The target was a nucleotide modification associated domain-containing protein from an Acidobacteriota bacterium.

Target sequence (residues unprefixed below): MSVTREKLYSLHNETCKQSLELMKSKNQDYASADDPYRNFRMFGRLGILVRMSDKLARLRTFDERKMLNVSDESIKDTVQDLINYSILYLGYE

Starting antibody Fv (heavy chain H:, light chain L:, each numbered sequentially): VH: EVQLVQSGAEVKKPGSSVKVSCKASGGTADYYTISWVRQAPGQGLEWMGGYISNHDVANYAQKFQGRVTITADESTSTAYMELSSLRSEDTAVYYCARIDLVFLVDSSSTGKDSEYWGQGTLVTVSS VL: DIQMTQSPSSLSASVGDRVTITCRASQSVRSYLNWYQQKPGKAPKLLIYDASSLESGVPSRFSGSGSGTDFTLTISSLQPEDFATYYCQQIYSTRFTFGQGTKLEIK

Co-folded model of the target and the binder:
């Protein structure tokens, strides 16, 4: 399947929208939704990097094992989580 | 529900080391922290340091930097705290505390944070 | 490391009294402050997190307030089971610290 420049820009926009919606929906489940960094206090940015490293390792496992029972949704979820952890890293004070 | 069971009481001589274990059972969380907190007889709580699951990353209180090592064996669900160069003022009850973490951005993370404490381990340092 | 100072160090009160315990940080910890209760021979129990949020299962007579450097734990009407030692803990920095504790005794 060929990927055009326009299709890639569309994917970028769509994925960013979906990543934001994931973050918003998860916020509704927390009592303190106004503090996205609560669970990173012990290690700060390093804690965020640890989570990003876990998500990268999961993607590597998907590709290296060529697992037939790994769904596109599982890969998509992993990438979306990685995007959101990247935003958390960028915004960490 | 997670239960934390710590190793038994120990009597140690000054200058030696002690290694306390903290075994978790019943846990399903993939991502958690372990803290070690001690309490000398009649004294307050003292945070010694913490460990993040599956990454060999630890952070230590300044007072204990250089004497404490916090590790874990994820295959046995057991955390360890080792304190070296023991002195009589290290006589205390040592607690492990585990926090199962929920992250707001993580699609694989559900529920809410849960905090669990071990029963404590008395370490007595005497000549 | 951030130093946490509690006042008073000990306190005597009667069942039904309103009790206030304070905690002061050596620098701002914003709202990253926990309150713990500990009874003799037992592990600490989390009461309040994020300065003012009540942990599940903790009675509503417990409340927390404050931000920055000055924090307060209030017990509105003491019950017999509330006689214990109380600790504040900051989790603002990567190196957590406890206050020295406040022992609450029966008068």

All structures and effects on binding described here were computed, not measured.

## Mutant 1

The mutations were I to L at position H:52, L to V at H:104, S to D at H:109 and I to T at L:91. Originally, H:I52 packed against F43 and V50, H:L104 touched N27, Y30 and P36, the H:S109 backbone hydrogen-bonded to K26, and L:I91 grazed R41. The set was predicted to be neutral. H:V104 lost Y30, but H:L52 kept its packing and H:D109 its backbone bond, which needs no particular side chain.

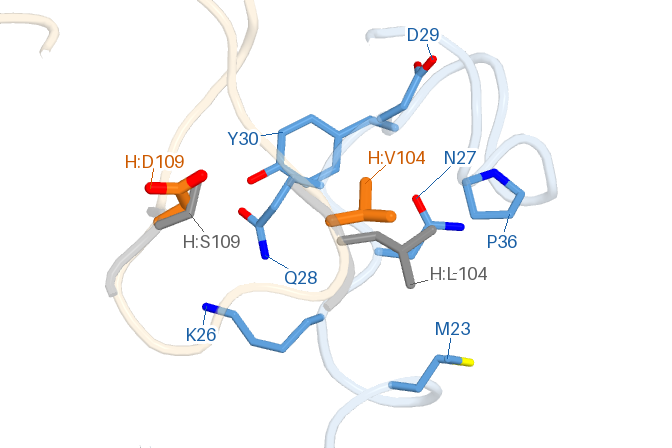
L to V at H:104 and S to D at H:109 near K26, N27, Y30 and P36, with old side chains gray, new ones orange and target residues blue. The close-ups each come from a single predicted structure, whose polar contacts are dashed; only those that persist from model to model count as bonds in the text.

## Mutant 2

I to L at H:52 was combined with V to Y at H:105, G to L at H:111 and T to Y at L:94. H:V105 had nestled among M23, N84, Y85 and L88, H:G111 had brushed Y30, and L:T94 had rested on M42 and F43. This mutant was predicted to bind worse. Its placement was too uncertain to read contacts from, so crowding by the larger side chains remained a guess.

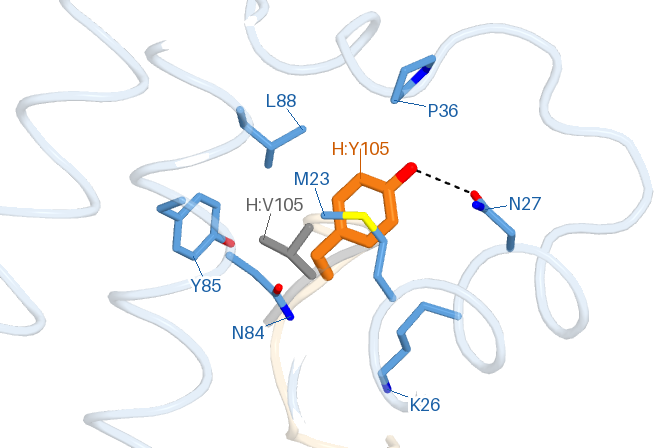
V to Y at H:105, with M23, N84, Y85 and L88.

## Mutant 3

Two CDR-H3 leucines changed: L to Q at H:101, which lay against N39, and L to I at H:104, beside N27, Y30 and P36. Predicted binding stayed about the same. H:Q101 still met N39 and H:I104 held Y30 and P36, suggesting that neither site required leucine.

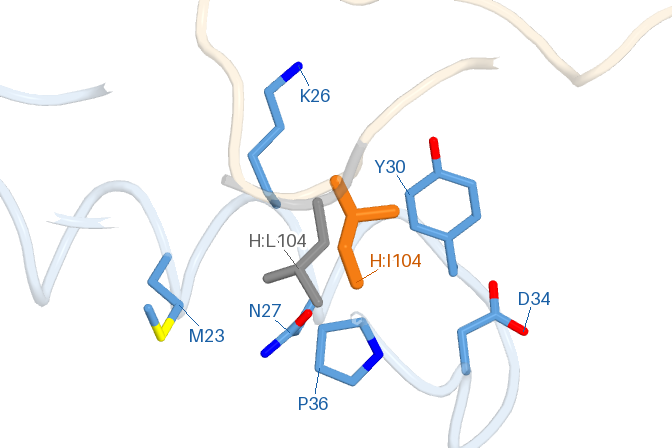
L to I at H:104, with N27, Y30 and P36.

## Mutant 4

L to I at H:104 and S to D at H:109 returned, with S to D at H:108 and T to S at L:94. H:S108 had hydrogen-bonded to K55, and L:T94 had touched M42 and F43. The combination was predicted to be deleterious. H:D108 formed salt bridges with K55 and R58 but approached the like-charged D81, while L:S94 lost F43. Repulsion and lost packing may have outweighed the new ion pairs.

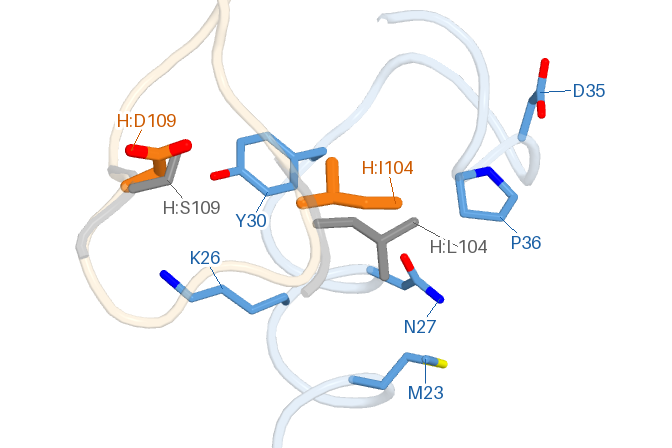
L to I at H:104 and S to D at H:109, with K26, Y30 and P36.

## Mutant 5

This mutant carried L to K at H:104, R to K at L:30, T to M at L:94 and F to P at L:96. L:R30 had skimmed E93, and L:F96 had packed against R41 and M42. The predicted effect was neutral. H:K104 kept only Y30, L:K30 had no stable partner and L:P96 kept only M42, while L:M94 still covered M42 and F43. The contacts did not explain why these losses were tolerated.

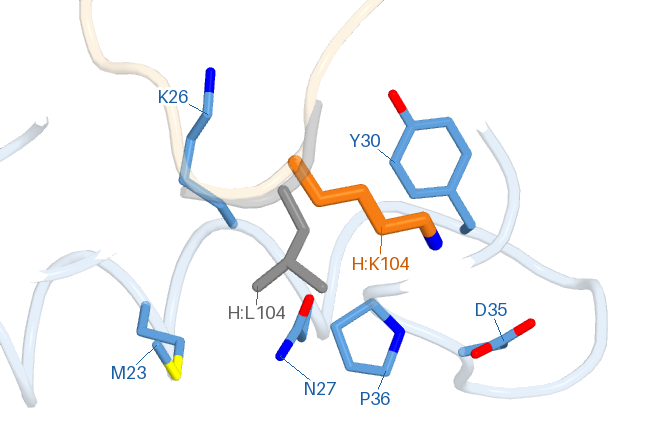
L to K at H:104, with N27, Y30 and P36.

## Mutant 6

Y to N at H:31 replaced a CDR-H1 ring lying on V50 and R51, and I to T at L:91 altered a marginal contact with R41. The pair was predicted to bind better and became the parent sequence. H:N31 hydrogen-bonded to R51, whose charged tip plausibly suited a small polar partner. L:T91 remained marginal, making H:N31 the likelier contributor, though it was never tested alone.

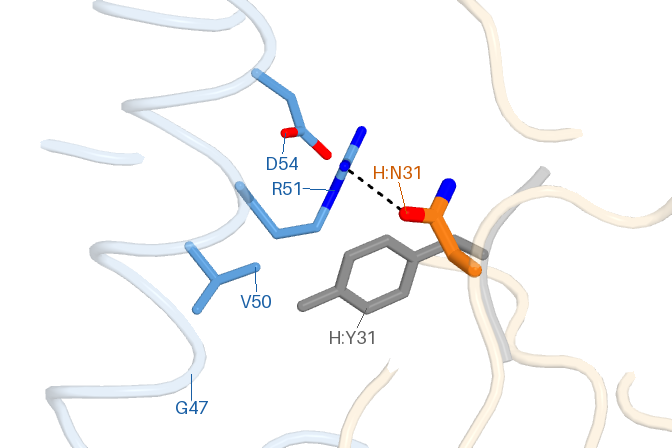
Y to N at H:31, with V50, R51 and D54.

## Mutant 7

L to Q at H:101, next to N39, was paired with Y to N at L:92, which had packed on R41 and bonded to it through the backbone. These mutations were predicted to be beneficial and were carried forward. H:Q101 now hydrogen-bonded to the N39 backbone, which a leucine side chain cannot do. L:N92 kept its backbone bond to R41, and L:T91 gained one. Since H:Q101 had appeared in neutral mutant 3, any benefit from it probably depended on context.

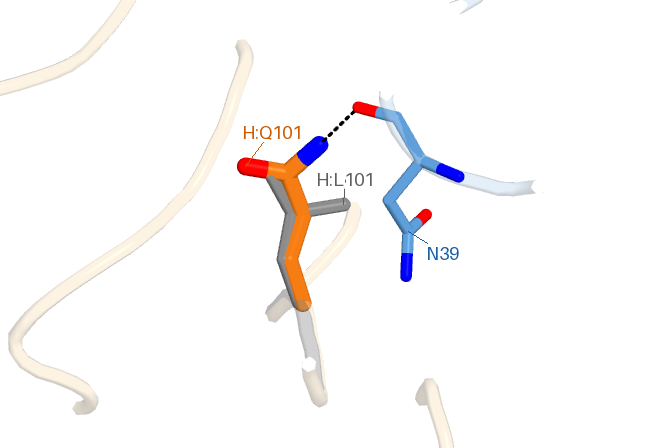
L to Q at H:101, with N39.

## Mutant 8

The mutations were G to L at H:111, Y to L at L:32, Y to I at L:49 and N to Q at L:92. In the parent sequence, the backbones of H:G111 and L:N92 bonded to Y30 and R41 respectively, L:Y32 bonded to D35 and leaned on R41, and L:Y49 touched R38. Binding was predicted to worsen. The hydrogen bonds at these positions vanished, as did the salt bridge from H:D106 to R51. Nonpolar packing apparently compensated poorly on this charged surface.

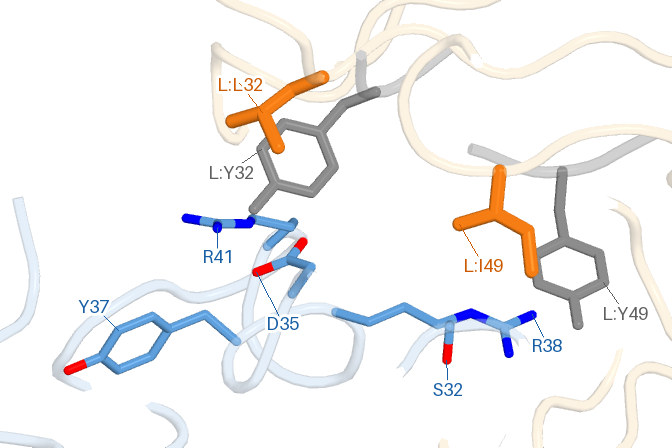
Y to L at L:32 and Y to I at L:49, with D35, R38 and R41.

## Mutant 9

I to L at H:52 was joined by G to E at H:111, D to P at H:113 and F to W at L:96. H:D113 had formed a salt bridge with R38 and a hydrogen bond with N39. The mutant was predicted to bind worse. H:P113 merely touched Y30, while the other new residues preserved their predecessors' contacts. Losing the aspartate was a plausible cause, although L:Y32 also released D35.

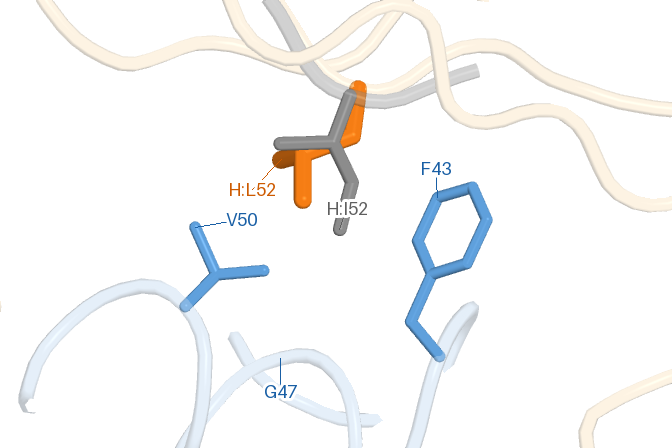
I to L at H:52, with F43, G47 and V50.

## Mutant 10

Four heavy-chain positions changed: T to V at H:33, I to R at H:99, L to I at H:104 and S to Q at H:107. H:T33 and H:I99 had only grazed M42 and N39 respectively, and H:L104 had touched Y30, D34 and P36. H:S107 had sat against L22 and D77, bonding to D81.

The set was predicted to be beneficial and became the parent sequence. H:Q107 retained those contacts and added hydrogen bonds to Q80 and the D77 backbone, probably thanks to its longer reach and its amide, which both donates and accepts. H:I104 added K26, whereas H:V33 stayed peripheral and H:R99 had no consistent partner.

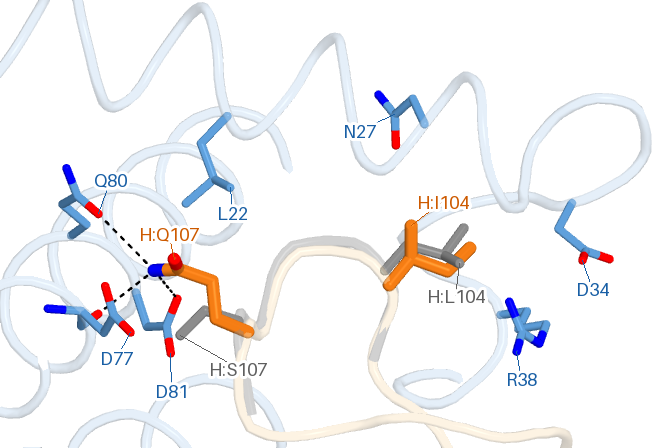
L to I at H:104 and S to Q at H:107, with L22, D34, D77, Q80 and D81.

## Mutant 11

R to N at H:99 changed a residue without a regular partner, and Q to S at H:107 shortened the one bonded to D77, Q80 and D81. The pair was predicted to bind far worse. H:S107 kept its bonds to D81 but not the others, and H:N99 only brushed N39. H:V102 and H:F103 also lost N39, hinting that the loop had shifted.

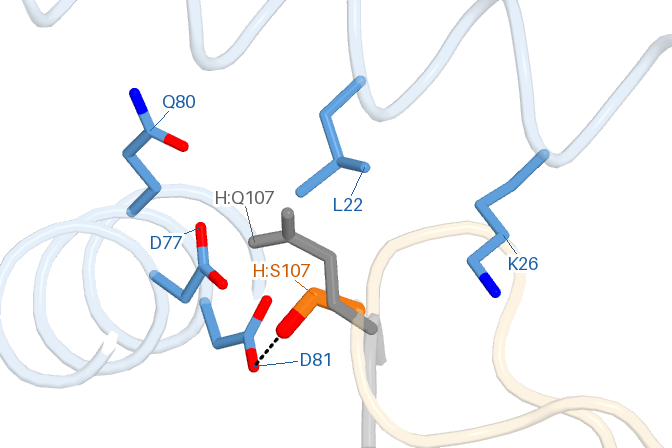
Q to S at H:107, with D77, Q80 and D81.

## Mutant 12

This mutant combined V to I at H:105, D to T at H:106, Y to F at L:32 and S to G at L:93. H:D106 had bridged R51 and K55 and hydrogen-bonded to K26 and Y85. H:V105 had touched Y85 and L88, L:Y32 had bonded to D35, and L:S93 had skimmed R41. The predicted effect was strongly deleterious. H:T106 only packed against D81 and Y85, and L:F32 lacked the hydroxyl for D35. H:I105 reached M23 and N84, but this apparently could not replace the lost salt bridges.

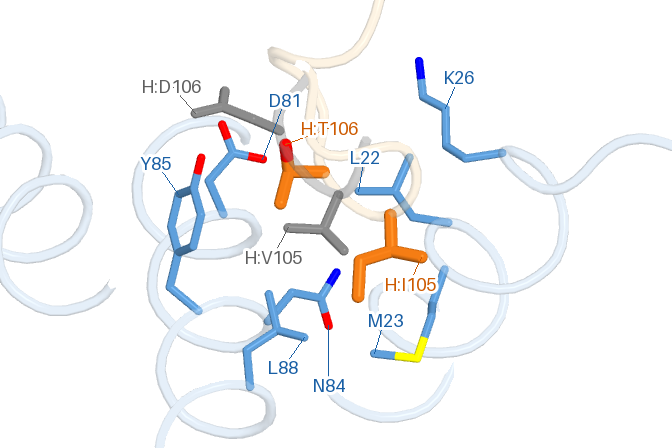
V to I at H:105 and D to T at H:106, with M23, D81, Y85 and L88.

## Mutant 13

The mutations were Q to D at H:101, D to M at H:106, T to Q at L:94 and F to Q at L:96. The old residues had engaged N39, the R51/K55 pair, M42/F43 and R41/M42, respectively. Much worse binding was predicted. H:M106 packed against K26, D81 and N84 without any salt bridge, again suggesting a need for negative charge. H:D101 and L:Q96 also nearly lost contact, while L:Q94 held on.

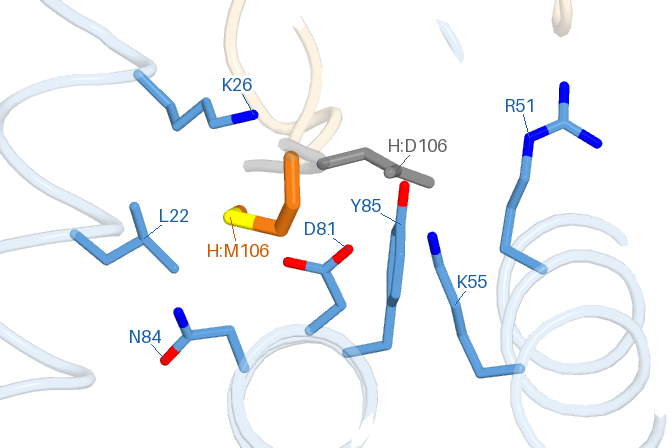
D to M at H:106, with K26, R51, K55 and D81.

## Mutant 14

V to F at H:105, beside Y85 and L88, came with S to R at H:108, which had bonded to K55. The mutant was predicted to bind worse. H:F105 extended its packing to M23 and N84, but H:R108 lost the K55 bond and lay against R58. Repulsion between the arginines was a likely cost, though the ring may also have fitted poorly.

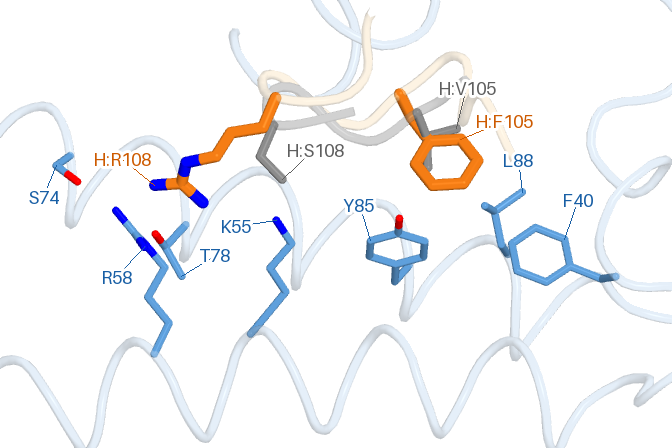
V to F at H:105 and S to R at H:108, with K55, R58, Y85 and L88.

## Mutant 15

Q to S at H:107, facing D77, Q80 and D81, was now paired with F to Y at L:96, on R41 and M42. This was predicted to be highly deleterious. L:Y96 kept its packing and added a bond to the M42 backbone, while H:S107 lost L22, Q80 and the D77 backbone bond. Together with mutant 11, this pointed to glutamine as important, without isolating it.

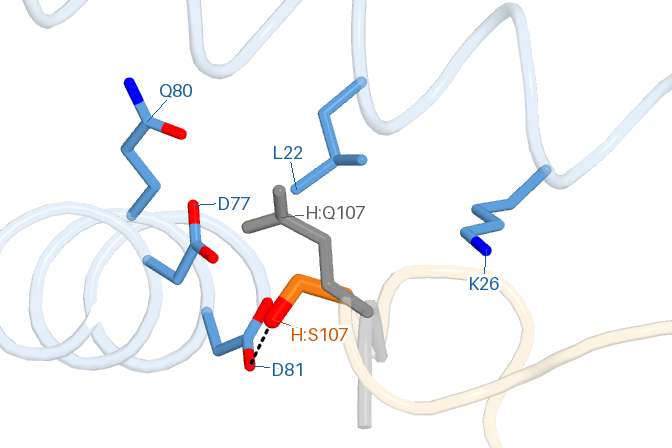
Q to S at H:107, with L22, D77, Q80 and D81.

## Mutant 16

I to L at H:104, S to D at H:108, D to Y at H:113 and T to G at L:94 were made together. H:I104 had spanned K26, Y30, D34 and P36, while the others had engaged K55, R38/N39 and M42/F43, respectively. The mutant was predicted to bind far worse. H:L104 kept only Y30, H:D108 again bridged K55 and R58 close to D81, H:Y113 traded polar bonds for packing, and L:G94 lost F43. Several losses probably added up.

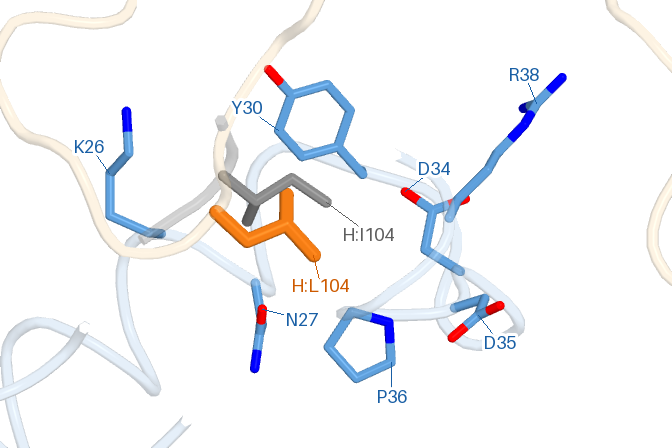
I to L at H:104, with K26, Y30, D34 and P36.

## Mutant 17

G to I at H:50 enlarged a residue that scarcely reached M42 and F43, and I to V at H:104 trimmed the one spanning K26 to P36. Predicted binding fell sharply. H:I50 packed against F43, but H:W47 lost M42 and L:F96 lost R41, suggesting that the added bulk displaced the target. H:V104 exchanged D34 and P36 for N27, though valine had been tolerated in mutant 1.

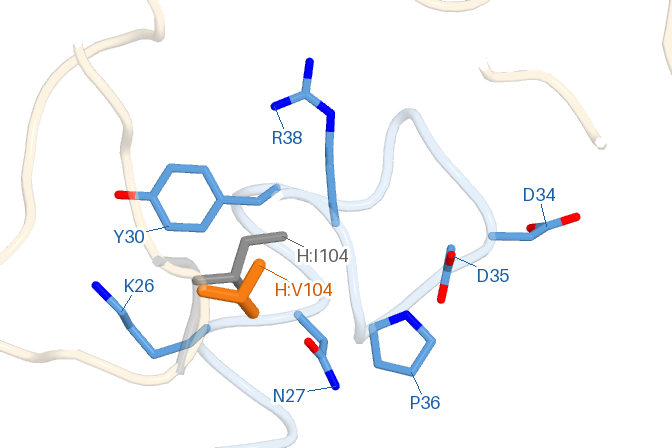
I to V at H:104, with K26, N27, Y30, D34 and P36.

## Mutant 18

Y to R at L:49 replaced a framework residue bonded to D34, and T to Q at L:94 changed one resting on M42 and F43. The pair was predicted to be neutral. L:R49 bonded to N39 and the R38 backbone but sat near R38's positive charge, so the effects may have cancelled. L:Q94 preserved the packing.

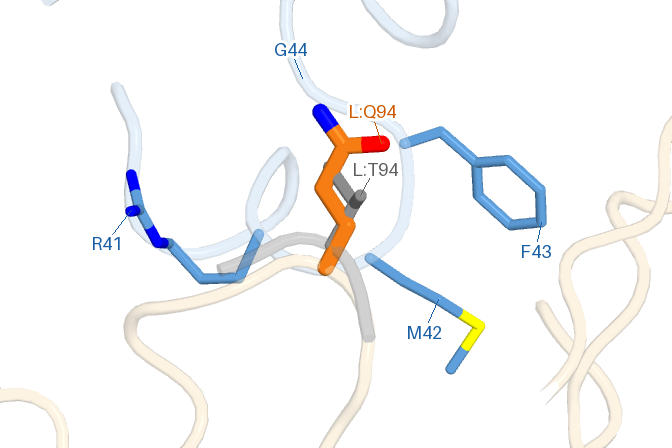
T to Q at L:94, with M42 and F43.

## What the predictions favored

The best design was mutant 10, which also carried the mutations of mutants 6 and 7. It was predicted to bind far better than the start, with moderate confidence in its modelled interface.

Final sequence: VH: EVQLVQSGAEVKKPGSSVKVSCKASGGTADNYVISWVRQAPGQGLEWMGGYISNHDVANYAQKFQGRVTITADESTSTAYMELSSLRSEDTAVYYCARRDQVFIVDQSSTGKDSEYWGQGTLVTVSS VL: DIQMTQSPSSLSASVGDRVTITCRASQSVRSYLNWYQQKPGKAPKLLIYDASSLESGVPSRFSGSGSGTDFTLTISSLQPEDFATYYCQQTNSTRFTFGQGTKLEIK

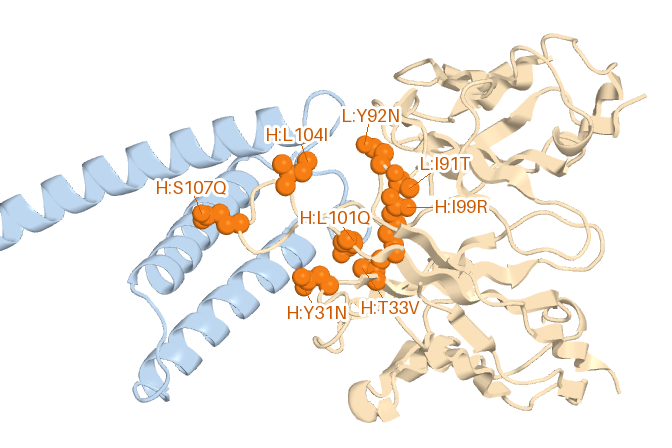
The final complex, with the target pale blue, the binder pale orange and side chains that differ from the start as orange spheres.

CDR-H3 carried much of the interface. The predictions favored aspartate at H:106 for R51 and K55, aspartate at H:113 for R38, and glutamine at H:107 for D77, Q80 and D81. Amides at H:31 and H:101 suited R51 and N39, and tyrosine at L:32 suited D35. Nonpolar H:F103, H:I104 and H:V105 supplied packing, although H:104 tolerated several side chains in the starting background. The patch formed by M42, F43 and V50 was covered by H:W47, H:I52, H:V57, L:F96 and a side chain at L:94 large enough to reach F43.

The predictions argued against removing either aspartate, shortening H:107, placing either charge at H:108, replacing glycine at H:50 or H:111, and putting a ring at H:105. Because mutations always came in groups, each of these preferences remained an inference.